Side-chain substitutions in a minibinder for ferrous iron transport protein A

The target was ferrous iron transport protein A from Coriobacteriales.

Target sequence: MRPNSMSSHSAANLPLMMVSEGDAVVVSRICGSKELRQHMAAMGFVEGAEVRVVSHVNGDCIVKVKGATFALNRQMTSHILVN

Starting binder sequence: GKSAIEKFLEAYEKGEKKYLIIIAINGVFMIELSSEPEEKSTKLEDIAKDPKYKKDFKSALKLLKNHLIKEYPEYKEKLEEFFSKIEKKLEELQ

Folding the sequences together gives this model.
Amino acid sequence: MRPNSMSSHSAANLPLMMVSEGDAVVVSRICGSKELRQHMAAMGFVEGAEVRVVSHVNGDCIVKVKGATFALNRQMTSHILVN
Amino acid sequence: GKSAIEKFLEAYEKGEKKYLIIIAINGVFMIELSSEPEEKSTKLEDIAKDPKYKKDFKSALKLLKNHLIKEYPEYKEKLEEFFSKIEKKLEELQ
Repeated sequence: MRPNSMSSHSAANLPLMMVSEGDAVVVSRICGSKELRQHMAAMGFVEGAEVRVVSHVNGDCIVKVKGATFALNRQMTSHILVN
Repeated sequence: GKSAIEKFLEAYEKGEKKYLIIIAINGVFMIELSSEPEEKSTKLEDIAKDPKYKKDFKSALKLLKNHLIKEYPEYKEKLEEFFSKIEKKLEELQ
């Protein structure tokens, strides 16, 4: 399936830090070094993974991924793109 | 299957080992509570040596603690004890 619209692209690629508390989103990409991406993948942050944002303070998030609960700082939540 | 946090809380009730997993790479930071160790976890000593990491870690720790106490109020005292031990050790490691 090919995206053909501005609204699909604009809506589909937000940094996790922009997601509202209480929302569930899906990981589209992890930015950053290979080392970071590998660690995040090992913890369950892979393309297609559902992420629930359960708390959000100034870009720092508490999230749930497959039942695991993580605290992510603002720099981390800027490296995770979601749709 | 039981979630990672549920397994962590069971380990607490059984008196088994409990772990804080820290991934800290180039200013990017994540923490998790676990009933299993993680060899690749950043050591608390390395967090303590960098004032920027130390500040971010303390903020993330507080946020995680407050959320987990809200979600699992019956474990408030155990969670407070665990996080207090981490904070105390962090201050000792300067």

All structures here were computed, so every effect on binding is a prediction rather than a measurement.

Following E32D, the complex showed greatly impaired predicted binding. Glu32, on the binder's second strand, had rested against target Phe70, and with aspartate the binder could not be placed reliably. Aspartate keeps the charge but is one carbon shorter, suggesting that reach mattered. The starting design remained the parent sequence, the best so far and the basis for the next mutant.

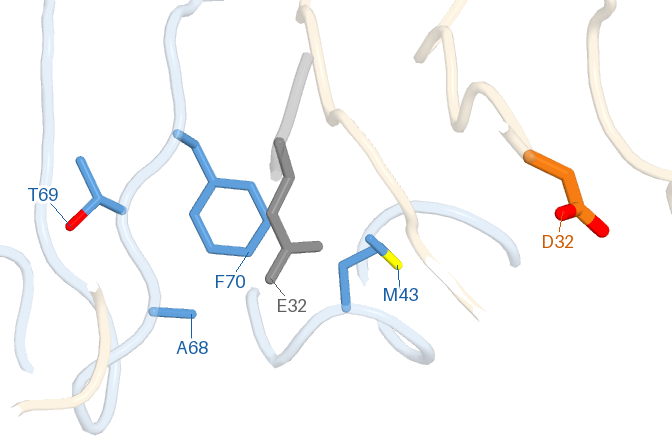
E32D overlaid on the parent's pose near target Met43, Ala68, Thr69 and Phe70, with the old side chain gray, the new one orange and target residues blue. Dashes in these pictures mark polar contacts in a single prediction; a bond that most other predictions lack is treated as absent in the text.

Predicted affinity following I31K and E71D fell far below that of the parent sequence. Binder Ile31 had touched target Ala71 and shared a backbone hydrogen bond with it, while Glu71, on the binder's third helix, had formed a salt bridge with target Lys64. No dependable complex emerged. Either burying a charge or shortening the salt bridge partner could have been responsible.

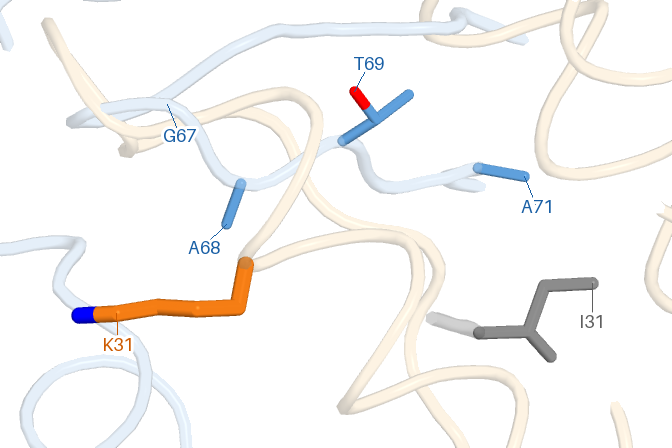
I31K overlaid on the parent's pose near target Gly67, Ala68, Thr69 and Ala71.

K40L yielded a much looser binder in the prediction. Lys40, in a binder loop, had lain against target His39, and the mutant's position was uncertain. Branched, nonpolar leucine may have been a poor stand-in for a flexible chain with a charged tip.

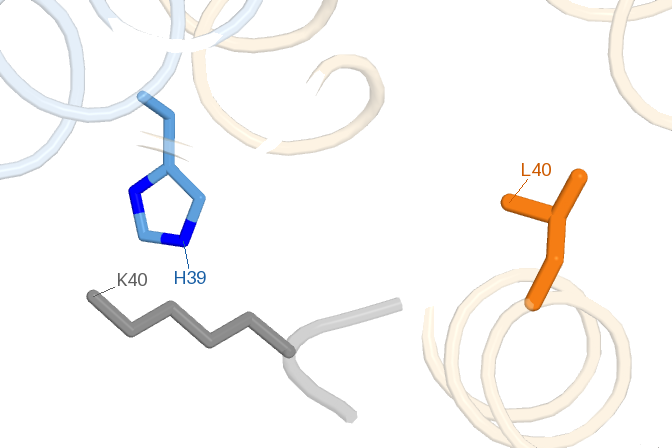
K40L overlaid on the parent's pose beside target His39.

The binder carrying E32V was predicted to underperform the parent sequence by a wide margin. It had no convincing placement on the target. Valine is short and uncharged, and perhaps could not reproduce the way glutamate lay along target Phe70.

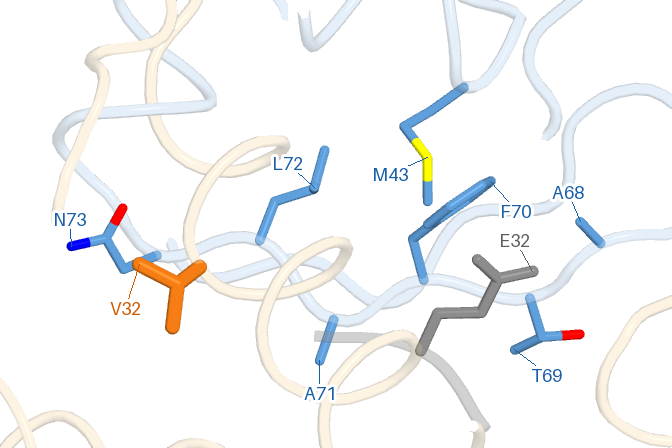
E32V overlaid on the parent's pose near target Met43 and Ala68 through Asn73.

The next substitution was V28M, and the predicted outcome for binding was an improvement. At this position on the binder's second strand, methionine met the same target residues as valine: Leu36, Gln75, Met76 and His79. Its longer, flexible chain probably fitted this helical patch more closely, although binder Ala4 lost contact with target Ala68. This mutant became the parent sequence.

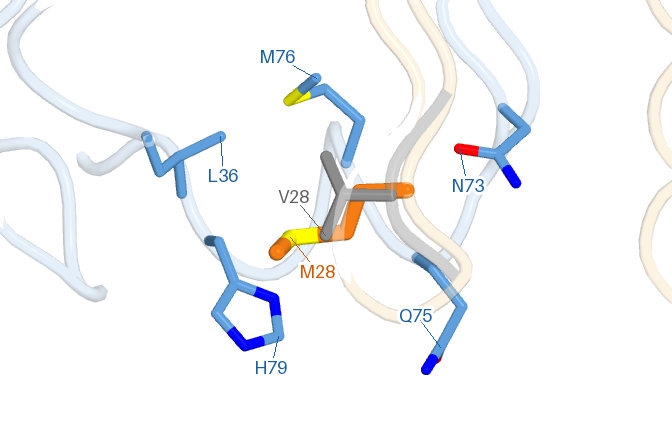
V28M among target Leu36, Asn73, Gln75, Met76 and His79.

Following L68H, modelled binding was severely impaired. Leu68, on the binder's third helix, had only grazed target Thr69, which hardly explains why the mutant lacked a reliable binding position. The more polar histidine may have disturbed the binder's own packing.

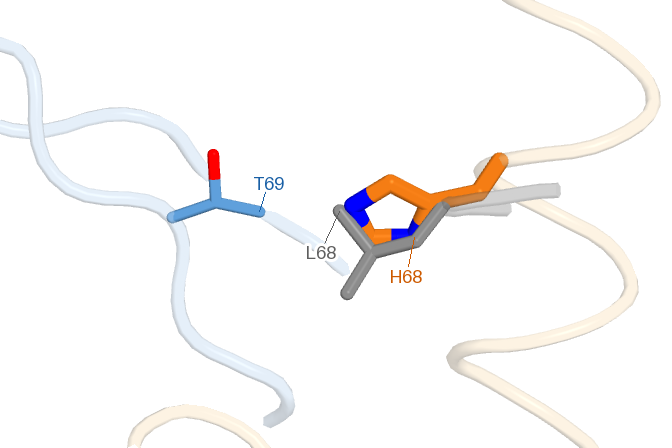
L68H beside target Thr69.

Computed affinity following E32I decreased sharply against the parent sequence. Isoleucine still touched target Phe70, but the neighbouring binder Ile31 lost its packing against target Ala71. A hydrophobic contact with the ring was apparently not enough to replace glutamate.

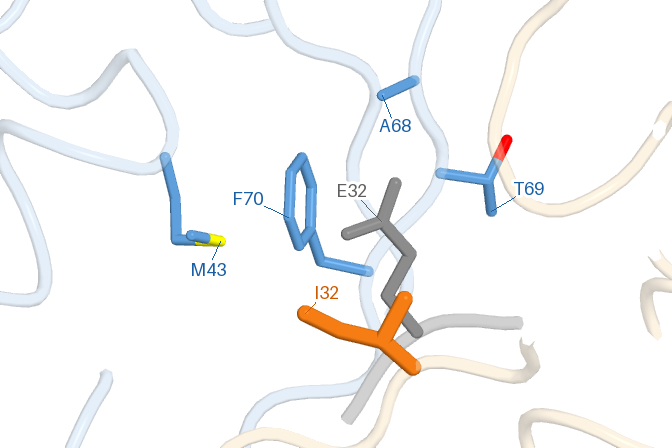
E32I near target Met43, Ala68, Thr69 and Phe70.

E32A and L63F, applied together, yielded a far looser predicted binder. Binder Glu32 had met target Phe70, and Leu63, on the third helix, had nestled against target Val57, Asp60, Cys61 and Ile62. The mutant's contacts were too uncertain to read. Losing glutamate might have been enough, given the earlier mutants, so the effect of phenylalanine remained unknown.

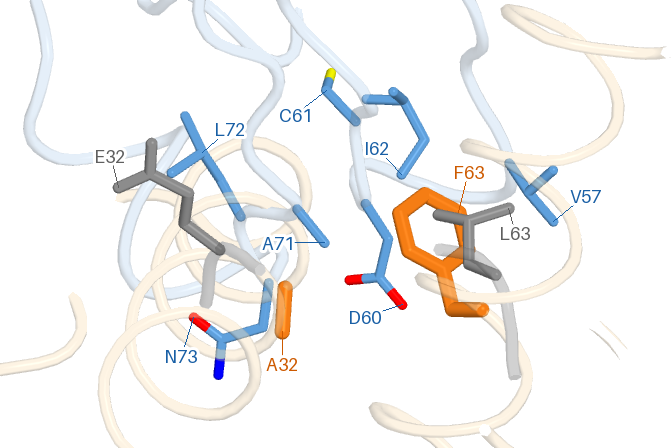
L63F and E32A overlaid on the parent's pose, with target Val57, Asp60 through Ile62 and Ala71 through Asn73.

The binder carrying K40H fell far short of the parent sequence in predicted binding. No trustworthy arrangement replaced the one in which binder Lys40 met target His39. Histidine, like leucine, lacks lysine's reach and dependable positive charge, and either might have mattered.

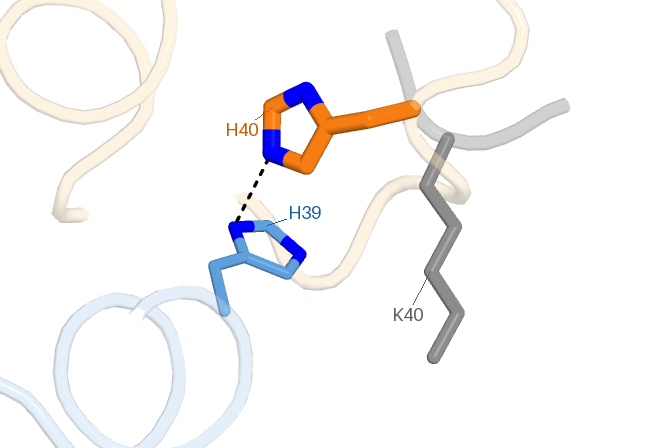
K40H beside target His39.

The substitution I31Y was made, and the computed outcome was a steep decline in binding. Binder Ile31 had sat against target Ala71 where the two proteins' strands paired, and the mutant could not be positioned with confidence. Tyrosine's polar hydroxyl may have been hard to accommodate there.

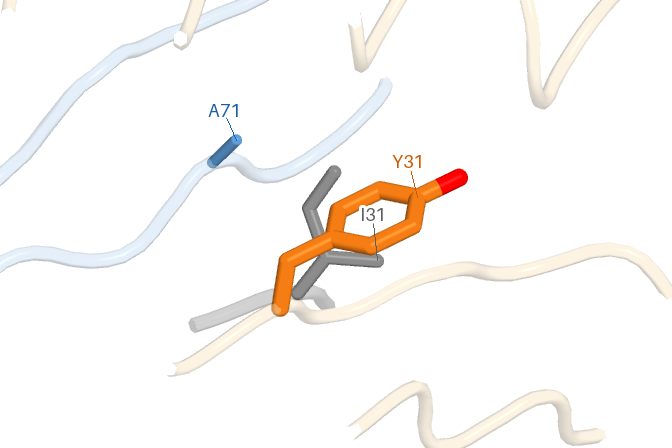
I31Y beside target Ala71.

Following E38Y, the complex showed greatly improved predicted binding. Glu38, in a binder loop, had made no lasting contact with the target. Tyrosine hydrogen-bonded to target His39 and lay against His39, Ala42 and Met43, plausibly because its ring could cover the nonpolar face of that helix while it also offered a polar partner.

Elsewhere, binder Ile21 and Ile23 gained contact with target Met43 and binder Ala4 returned to target Ala68, while binder Leu64 lost target Ala71. E38Y joined V28M in the parent sequence.

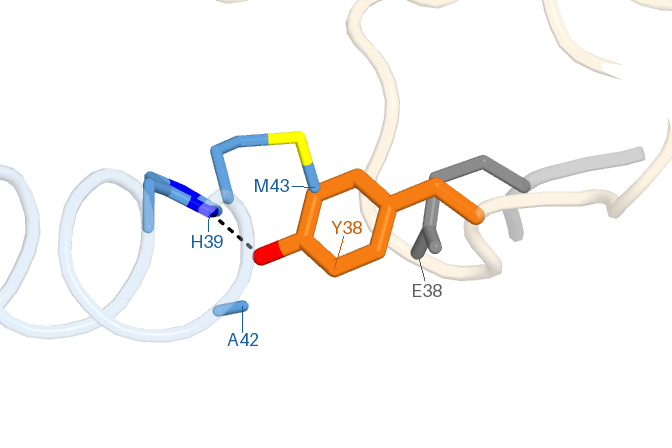
E38Y with target His39, Ala42 and Met43.

Expected affinity following F29Y and Y38S decreased relative to the new parent sequence. On the binder's second strand, Tyr29 kept phenylalanine's backbone hydrogen bonds and contact with target Asn73. Ser38, however, no longer engaged the target, and binder Ile21 and Ile23 lost target Met43, though binder Leu64 regained target Ala71. The contacts pointed to the loss of Tyr38, but neither substitution was tested alone.

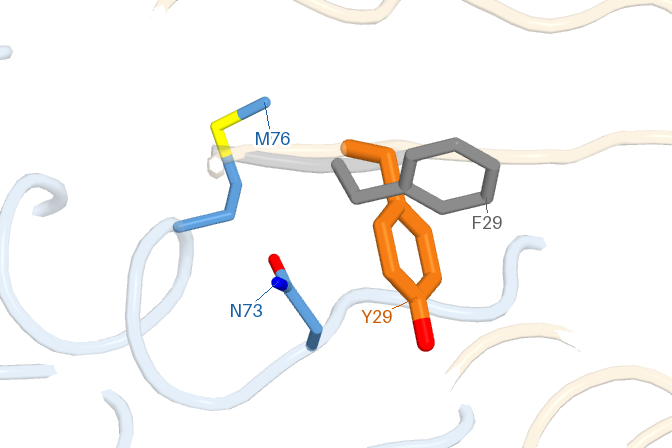
F29Y near target Asn73 and Met76.

F29L yielded a much looser binder in the model. Binder Phe29 had leaned on target Asn73 and bonded to it through the backbone, whereas the mutant had no well-defined placement. Leucine offers the same backbone groups, so those bonds do not explain the loss.

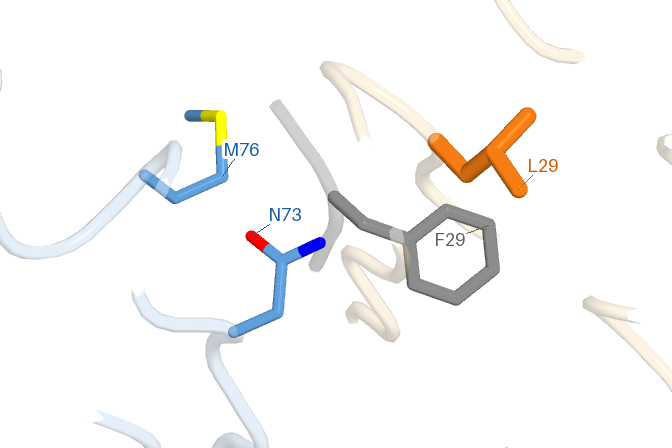
F29L near target Asn73 and Met76.

The binder carrying K18V and F29L outperformed the parent sequence in predicted binding. Leu29 kept phenylalanine's interactions with target Asn73, binder Asp56 gained contact with that same residue, and binder Ile25 with target His39. Binder loop position 18 had no persistent target contact as either lysine or valine.

Since F29L alone had fared so poorly, K18V made the difference in this pairing, perhaps by influencing the binder's own fold. The contacts do not show how, and K18V was never tried alone. Both substitutions entered the parent sequence.

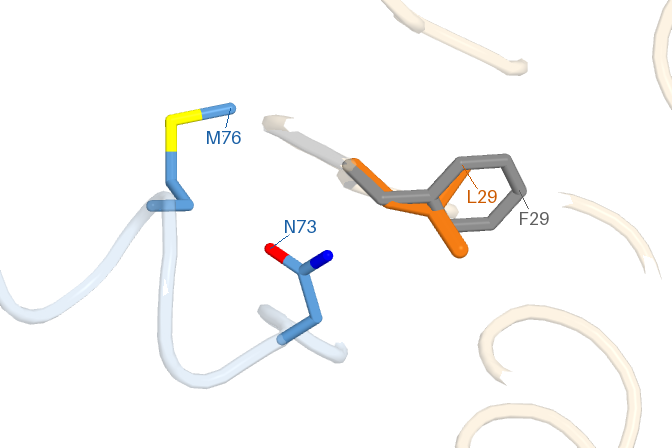
F29L in the double mutant, near target Asn73 and Met76.

The next substitution was I31F, and predicted binding was essentially unchanged. Phenylalanine preserved the backbone hydrogen bond and contact with target Ala71. Binder Leu63 and Leu64 picked up target Ser55 and Ala71, respectively, while binder Ile25 lost target His39. Tolerance of a ring suggested that tyrosine's problem had been its hydroxyl, although that mutant had a different parent. Ile31 was retained.

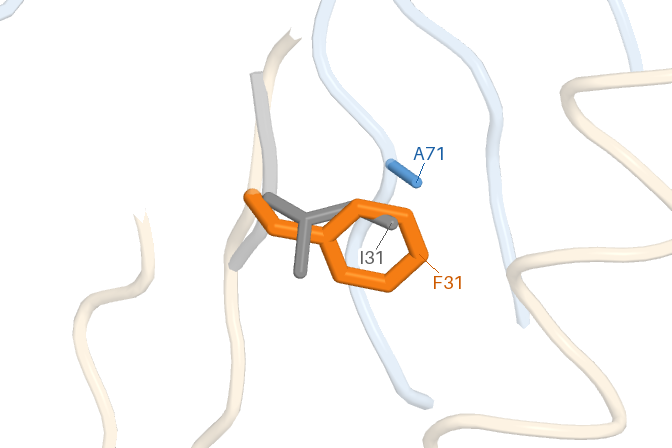
I31F beside target Ala71.

Following I31A, computed binding was badly impaired. The binder's pairing with target Ala71 gave way to an uncertain placement. Alanine can make the same backbone bond as isoleucine, so the pairing probably also needed nonpolar bulk to support it.

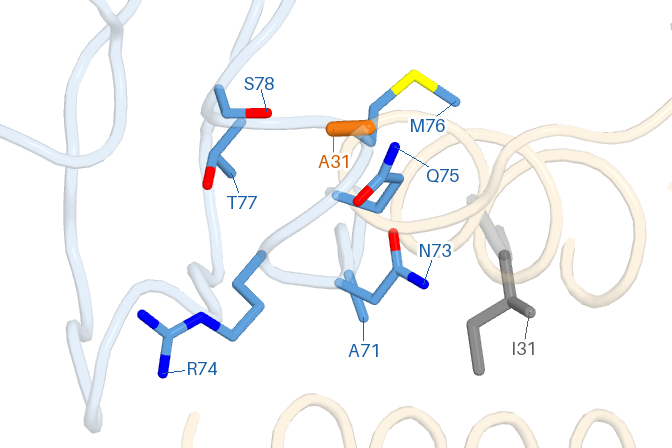
I31A overlaid on the parent's pose, with target Ala71 and Asn73 through Ser78.

Predicted affinity following L64E was maintained at about the level of the parent sequence. On the binder's third helix, glutamate kept leucine's contact with target Ile62 and added target Ala71, while binder Ile25 lost target His39. Its carbon stem may have supplied the packing while its charge stayed in water. Leu64 was retained.

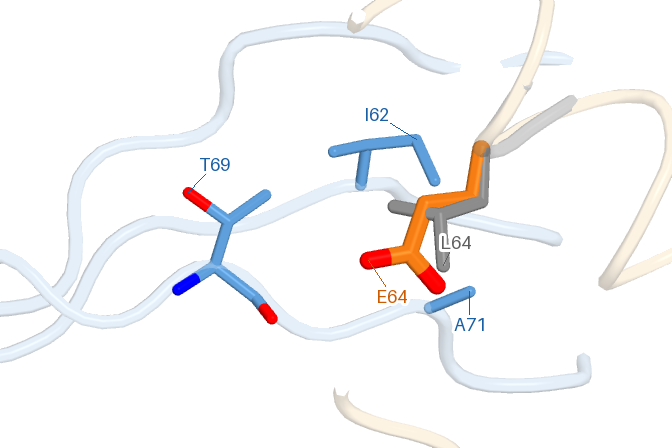
L64E near target Ile62, Thr69 and Ala71.

I31A and Y38K together yielded a binder expected to be far looser. They removed the isoleucine beside target Ala71 and the tyrosine covering target His39, Ala42 and Met43, leaving no credible model of the complex. I31A had been very damaging alone, so lysine's share could not be judged.

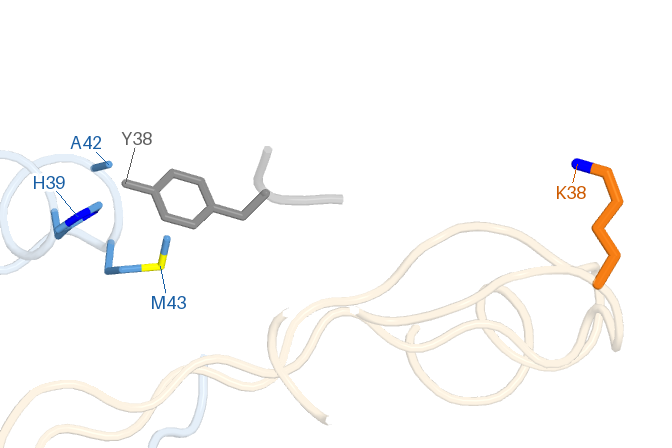
Y38K overlaid on the parent's pose near target His39, Ala42 and Met43.

The binder carrying E71I roughly matched the parent sequence in predicted binding. Binder Glu71's salt bridge to target Lys64 disappeared, isoleucine found no regular partner, and binder Ile25 lost target His39. The bridge apparently contributed little, as is common when water competes for the charges. The substitution was not carried forward.

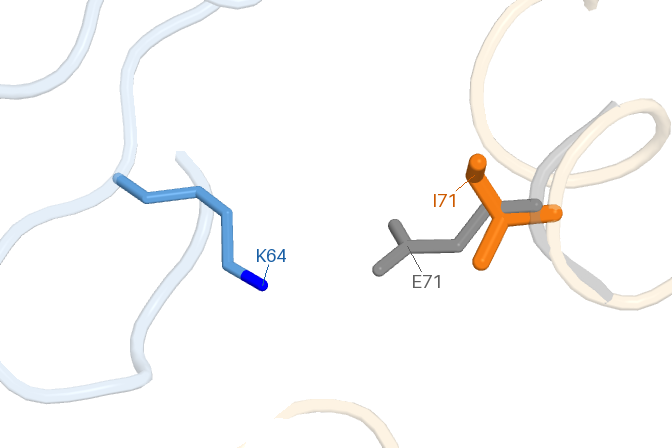
E71I beside target Lys64.

The best design overall carried K18V, V28M, F29L and E38Y. It was predicted to bind far better than the starting design, with a confidently modelled interface.

Final binder sequence: GKSAIEKFLEAYEKGEKVYLIIIAINGMLMIELSSEPYEKSTKLEDIAKDPKYKKDFKSALKLLKNHLIKEYPEYKEKLEEFFSKIEKKLEELQ

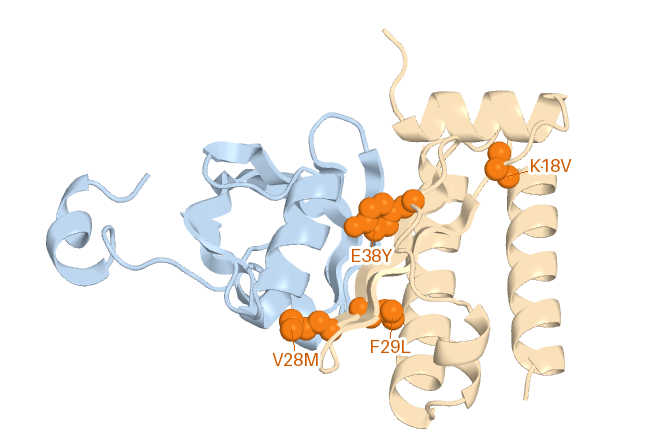
The final complex, with the target pale blue, the binder pale orange and the side chains of K18V, V28M, F29L and E38Y as orange spheres.

The predictions favored a binder whose second strand made backbone hydrogen bonds to target Ala71 and Asn73, supported by substantial nonpolar side chains. Binder position 31 accepted isoleucine or phenylalanine, and methionine surpassed valine at position 28. Binder Met30, never varied, lay among target Met40, Met43, Phe45, Phe70 and Leu72. The largest predicted gain came from binder Tyr38, which brought a ring and a hydrogen bond to the target helix bearing His39 and Met43. The binder's third helix covered the area around target Ile62, and tolerated glutamate at its own position 64 and isoleucine at 71.

The predictions also favored keeping binder Glu32 against target Phe70, binder Lys40 against target His39, and binder Leu68, since every replacement tried fared much worse. They argued against small or polar side chains at binder position 31, and against leucine at position 29 unless Val18 accompanied it.